Interviewer: The target is a Nudix hydrolase domain-containing protein from Ammoniphilus.

Target sequence: MAEKIVQENPDQHIYLTFSPDLFSERPDHVLVIPIYEGKLLFTCHSERGWELPGGKIEPGETASQATIRETWEETGATILAPKQIGEYRVESNEQVGFIKAIYLAKVVSIGPRPKGFETDDAALFGLDINTNQPQFSPYMKDIVFASIQKKLGTEIQLPT

Starting minibinder: MLKDLDFLERLVDTGDVDEMITIFEAFIKAFVDDGTDDDPDLVELYKERFKRLLKGIKDLDPEERRENLKDYIKVLIRLFRRYLKRKLDKKQ

Predicted complex (target, then binder):
Amino acid sequence: MAEKIVQENPDQHIYLTFSPDLFSERPDHVLVIPIYEGKLLFTCHSERGWELPGGKIEPGETASQATIRETWEETGATILAPKQIGEYRVESNEQVGFIKAIYLAKVVSIGPRPKGFETDDAALFGLDINTNQPQFSPYMKDIVFASIQKKLGTEIQLPT
Amino acid sequence: MLKDLDFLERLVDTGDVDEMITIFEAFIKAFVDDGTDDDPDLVELYKERFKRLLKGIKDLDPEERRENLKDYIKVLIRLFRRYLKRKLDKKQ
């Protein structure tokens, strides 16, 4: 699998890979790609809009466990077999950014969401959703999400 | 108690799948019986989540079933720890 490193603008660099040999052993955050019946499960952040679930890996928690927890907290979904398919970080002006592990996971059910989190709703979108619309989070409008979409469409076996 | 959760977490690392299910279900039941009136909706969500997990892993091969169950029980233990700590802090 080919490594992909991209540069968004002169002041920021995005380093993105889908090659397992390059994955960090201690990522800081997870970004989750929950697949339910061939579709993407998004959460709706109250201020940012529709986005993939994700968040910080807590102390003593593995990335796989954080993936499970964040998806349940933000969408109410039960996922199985989370597998890391990618990793990225955003750096600006010699500062190394947080390392974000990208996890693919099968949704087996969607239930009620826990109270007290920042998300208002959960919804399913097609794999080819155009996220450059106003209701989508800025986080879904960068090269990282576009690269994920391309990878899901051509090179990664989706969980059924 | 928080120390009981530490013990359960260690047992999950070394225990048999059926043992893990039995012990965790007994823990949930005892927790409900002991004093869940502060947030019964959250406890019910934990119970429902565990039930959905058990149904979802039913057809996996044994090693996949074990690995998924381990991770899920640890996540649930983490959530119970946070809940118990918040309850203890509110009582001070």

Designer: Every structure and binding outcome here is a prediction from modelling, not a measurement.

Interviewer: The first variant swaps binder I to Y at position 57 and N to E at 68. Both original residues touch target L80, and N68 hydrogen-bonds to the backbone of target A81. Is predicted binding up, down or flat?

Designer: Down. Y57 finds no lasting contact, E68 only grazes target A81 and P82, and binder Y72 loses its hydrogen bond to the target's I79 backbone. Losing hold of this stretch probably explains it.

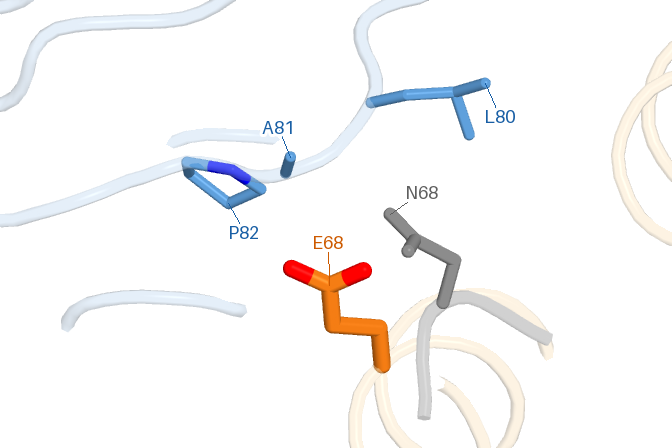
N to E at binder position 68 near target L80, A81 and P82, with old side chains gray, new ones orange and target residues blue. Throughout, dashed lines are the polar contacts of just the one model drawn; only those that persist from model to model count as bonds in the text.

Interviewer: Does affinity improve with R to V at 52 and R to Y at 78? In helix 3, R52 skims the target around S109. In helix 4, R78 forms salt bridges with target E58 and E61 and hydrogen-bonds to the backbone between them.

Designer: No, predicted affinity is steady. V52 rests against target T78 and S109, and Y78 against E58 and R69. The new packing may offset the lost charge pairing.

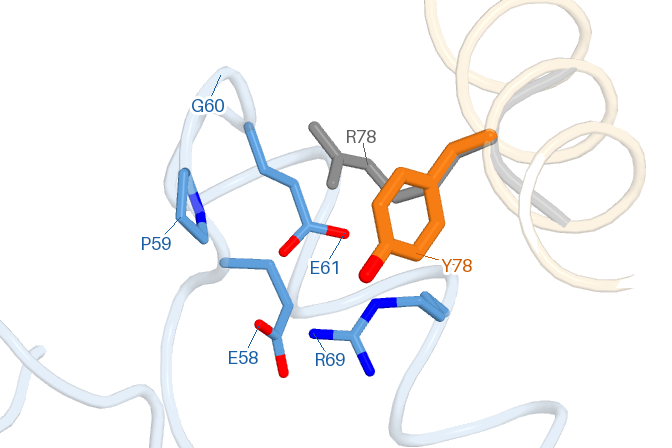
R to Y at binder position 78, with target E58, E61 and R69.

Interviewer: Is the binder improved by R to K at 78 and R to A at 82? R78 holds that acidic loop, and R82 pairs with target E58 and E73.

Designer: It appears not; modelled binding worsens sharply. K78 keeps a salt bridge only to target E58 and loses the backbone bonds, while A82 reaches nothing. Weakening both attachments to the acidic patch at once is the likely cost.

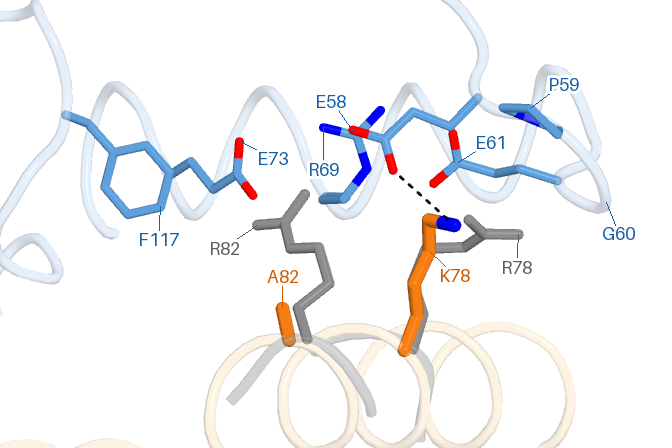
R to K at binder position 78 and R to A at 82, with target E58, E61 and E73.

Interviewer: Take I to V at 57, beside target L80, and R to N at 78, on the acidic loop. Up, down or flat?

Designer: Down, in the prediction. V57 still meets target L80, but N78 has no stable partner, and binder Y72 again loses its backbone bond. Asparagine is probably too short to reach the loop.

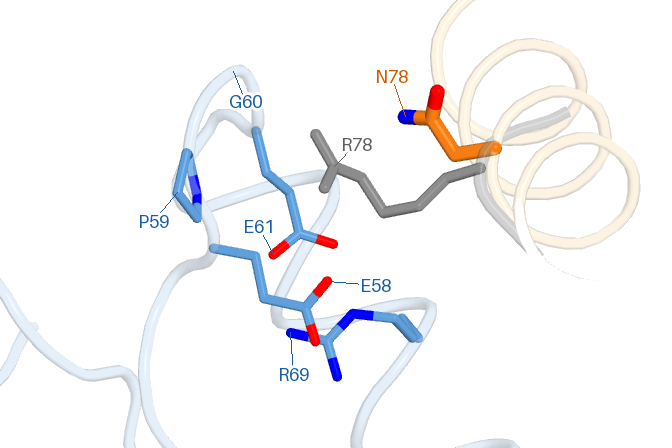
R to N at binder position 78, with target E58 through E61.

Interviewer: Does affinity rise with N to F at 68 and L to I at 79? N68 bonds to target A81, and L79 lies against target R69 and W72.

Designer: No, computed affinity drops. F68 touches target I79, L80 and P82, but its ring cannot supply that hydrogen bond. Binder I79 keeps W72 and loses R69, and binder Y72's backbone bond goes too. The added greasy contact apparently doesn't repay these losses.

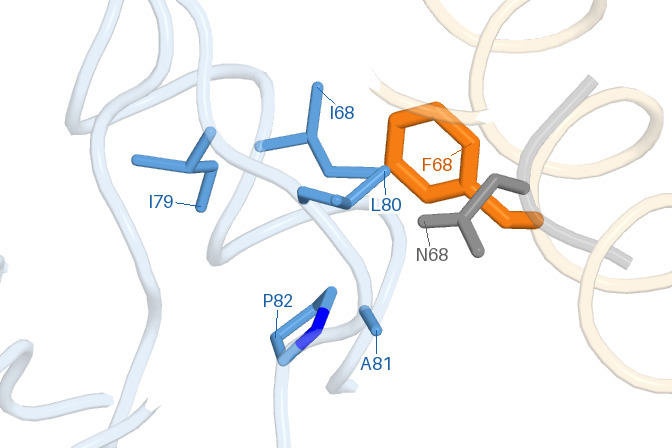
N to F at binder position 68, with target I79 through P82.

Interviewer: Is the design improved by D to G at 71 and Y to L at 72? D71 hydrogen-bonds to target S64 and Q65, while Y72 lies against target I68, T78 and I79.

Designer: It appears not; the prediction is far worse. The binder has no reliable placement, so there are no new contacts to interpret. Glycine might loosen helix 4 as well as removing hydrogen bonds, but that is a guess.

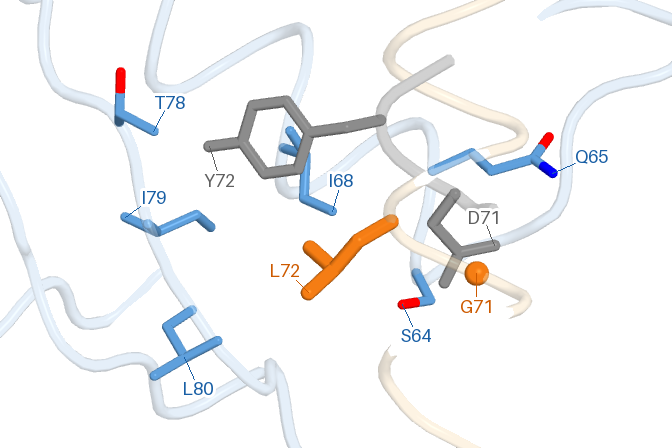
D to G at binder position 71 and Y to L at 72, with target S64, Q65, I68 and T78.

Interviewer: Now D to E at 41 and R to F at 49, both in helix 3. D41 pairs with target K115. R49 touches target W72 and bonds to the backbone of target I68. Which way does binding go?

Designer: Up by a large predicted margin, making this the best design so far. F49 sits against target W72, while E41 only brushes K115. Binder E48 now meets target P112, and binder R52 engages S109 and G111. A nonpolar side chain may suit the tryptophan better than a charged one, though neither swap is tested alone.

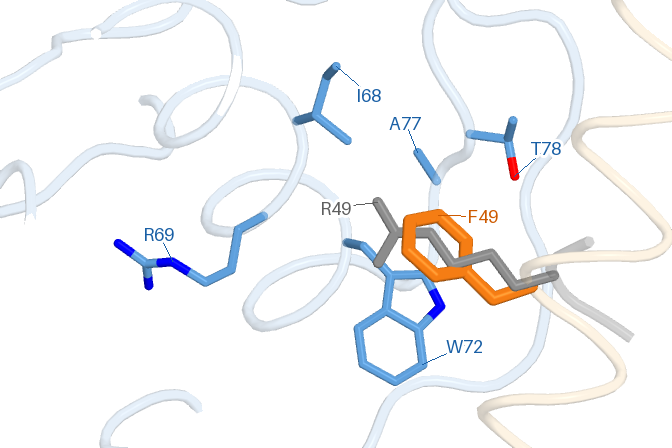
R to F at binder position 49, with target I68, R69 and W72.

Interviewer: On that design, does R to I at 52 with L to N at 53 improve affinity? R52 bonds to target S109, and L53 lightly touches target T78 and L80.

Designer: No, predicted affinity falls steeply. I52 scarcely reaches target T78, N53 has no lasting contact, and binder L45 and Y46 lose contacts too. Valine at 52 is tolerated in another pairing, so I suspect the polar N53 unsettles helix 3.

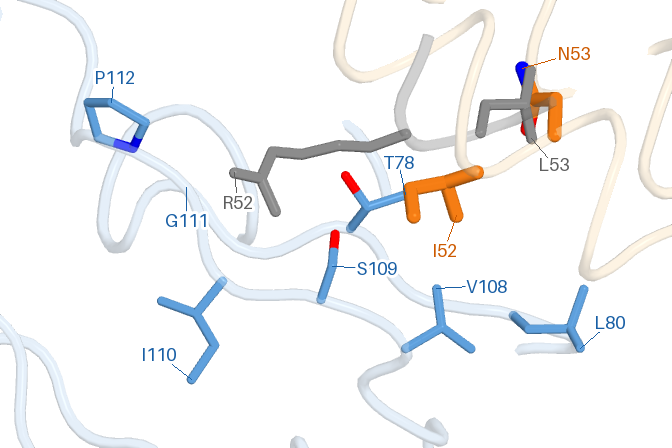
R to I at binder position 52 and L to N at 53, with target T78, L80 and S109.

Interviewer: Is the binder helped by L to V at 45 and Y to F at 72? L45 touches target W72, P112 and P114, and Y72 bonds to the target's I79 backbone.

Designer: It appears not; computed binding worsens. V45 keeps the same partners, while F72, lacking the hydroxyl, loses the bond and only grazes target I68. The smaller valine may fit less snugly, but the swaps can't be separated.

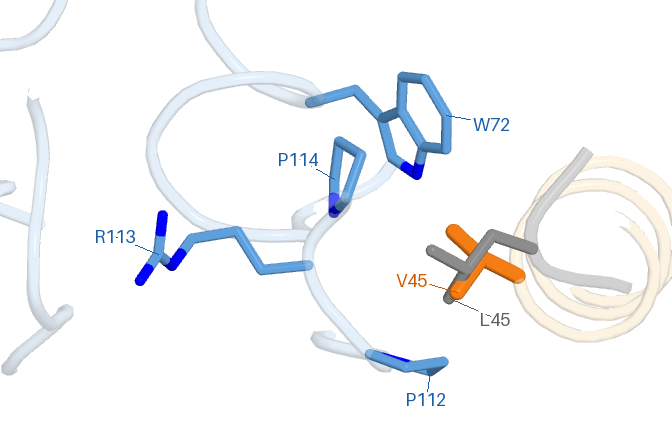
L to V at binder position 45, with target W72, P112 and P114.

Interviewer: What about D to V at 71, which bonds to target S64 and Q65, and R to E at 78, which grips the acidic loop? Up, down or flat?

Designer: Predicted binding is down. V71 trades its hydrogen bonds for contact with target I68, and binder K74 leaves target Q65. E78 holds nothing, plausibly because the target's glutamates repel it.

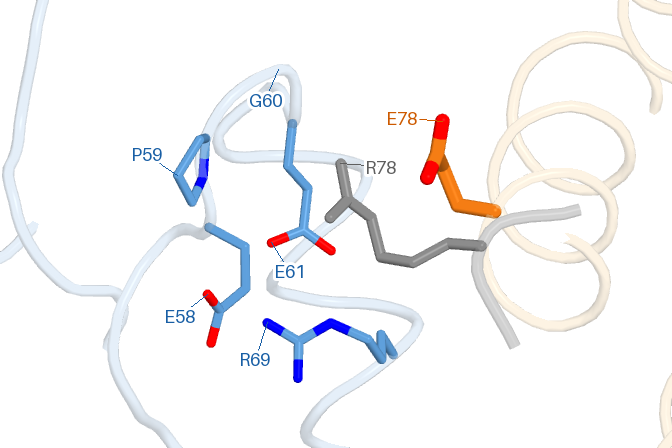
R to E at binder position 78, with target E58, E61 and R69.

Interviewer: Does affinity gain from L to Y at 45 and R to L at 82? L45 sits against the target's W72 and prolines, and R82 pairs with target E58 and E73.

Designer: No, modelled affinity drops a long way. Y45 bonds to the target's G76 backbone and touches G111, but leaves P114. L82 makes no stable contact, and binder E48 loses target P112. The bulky ring may shift the binder just as the salt bridges at 82 disappear.

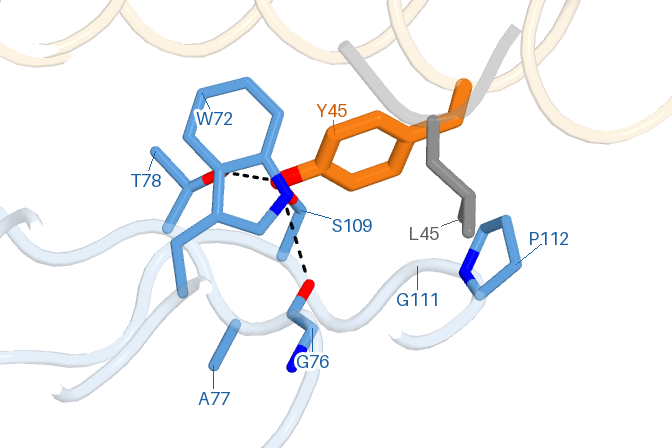
L to Y at binder position 45, with the old binder laid onto the new pose, near target W72, G76 and P112.

Interviewer: Is the design improved by Y to V at 72 and R to H at 82? Y72 spans target I68, T78 and I79, and R82 has those salt bridges.

Designer: It appears not; the prediction hardly changes. V72 keeps only target I68, and H82 just brushes E58. Binder F49 and L53 gain contact with target T78, which may compensate. Neither original residue seems indispensable.

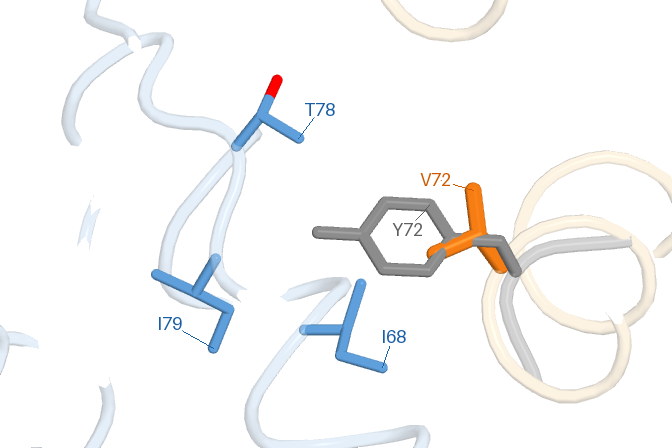
Y to V at binder position 72, with target I68, T78 and I79.

Interviewer: Consider D to E at 71, which bonds to target S64 and Q65, and Y to G at 72, which bonds to target I79. Up, down or flat?

Designer: Up, by prediction, and this becomes the best design so far. E71 bonds to target S64 alone, and G72 has no steady partner. Contacts are lost, so they don't explain the gain.

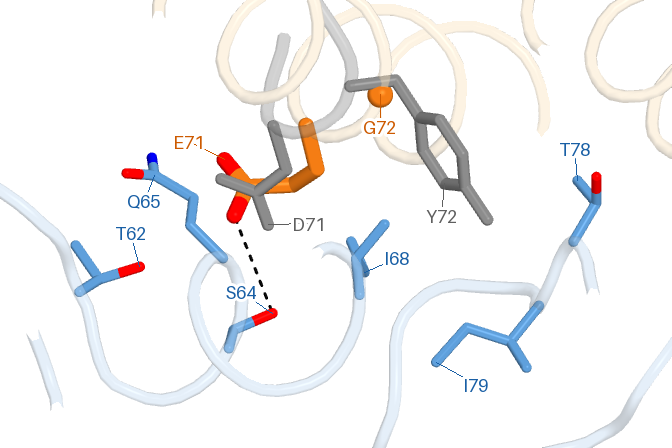
D to E at binder position 71 and Y to G at 72, with target S64, Q65 and I68.

Interviewer: From there, does affinity improve with G to Y at 72 and L to I at 76? Neither current residue keeps contact with the target.

Designer: No, expected affinity drops. Y72 regains its former contacts, including the backbone bond, binder I76 stays clear of the target, and binder E71 loses target S64. The ring may interfere with E71, or the branched isoleucine may sit poorly in the helix.

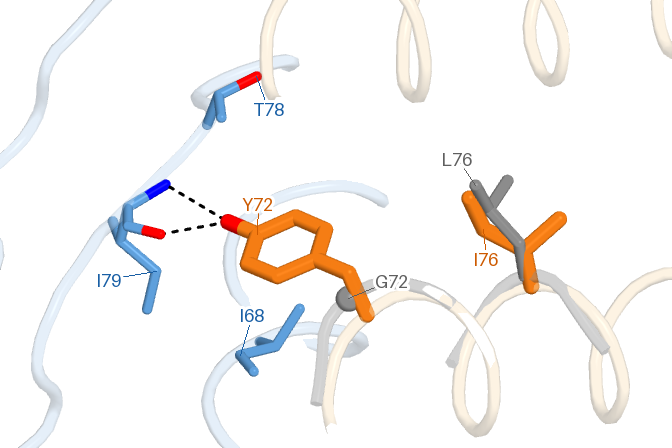
G to Y at binder position 72 and L to I at 76, with target I68, T78 and I79.

Interviewer: Is the binder improved by F to M at 49, against target W72, and R to K at 82, paired with target E58 and E73?

Designer: It appears not; predicted binding stays about level. M49 still meets target W72, K82 keeps E58 but not E73, and binder E71 loses its bond to S64. Similar chemistry seems sufficient at both positions.

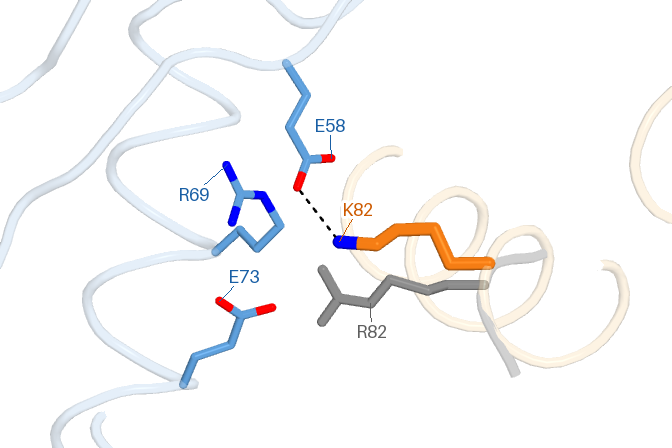
R to K at binder position 82, with target E58, R69 and E73.

Interviewer: Which design is best overall?

Designer: The one carrying D to E at 41, R to F at 49, D to E at 71 and Y to G at 72. It is predicted to bind far better than the start, with a confidently modelled interface.

Its sequence is: MLKDLDFLERLVDTGDVDEMITIFEAFIKAFVDDGTDDDPELVELYKEFFKRLLKGIKDLDPEERRENLKEGIKVLIRLFRRYLKRKLDKKQ

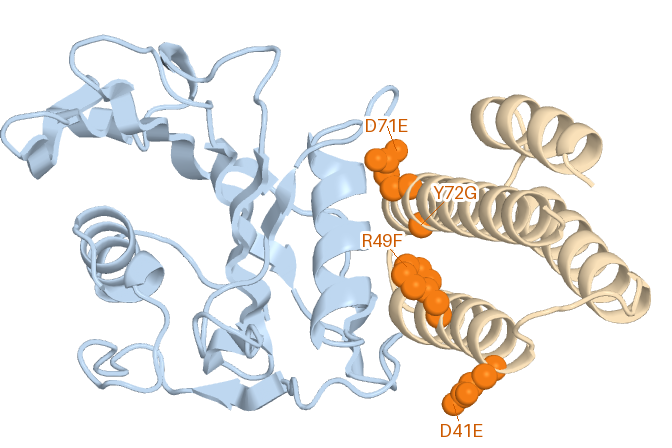
The final complex, with the target pale blue, the binder pale orange and the changed side chains as orange spheres.

Interviewer: What does this target want from a binder?

Designer: The predictions favor nonpolar cover for target W72, from binder L45, Y46, L79 and either phenylalanine or methionine at 49. Binder L53 and V75 extend that packing to target T78 and I68.

They also favor long, positive side chains at binder positions 78 and 82, facing target E58, E61 and E73, although tyrosine at 78 and histidine at 82 are each tolerated in one pairing. Binder R52, N68 and E71 supply hydrogen bonds to target I110, A81 and S64, and position 72 needs no side chain alongside E71.

With the caution that every swap comes paired, the predictions argue against a short polar or acidic residue at 78, alanine or leucine at 82, resizing L45, making 53 polar, replacing N68, or removing the acid at 71.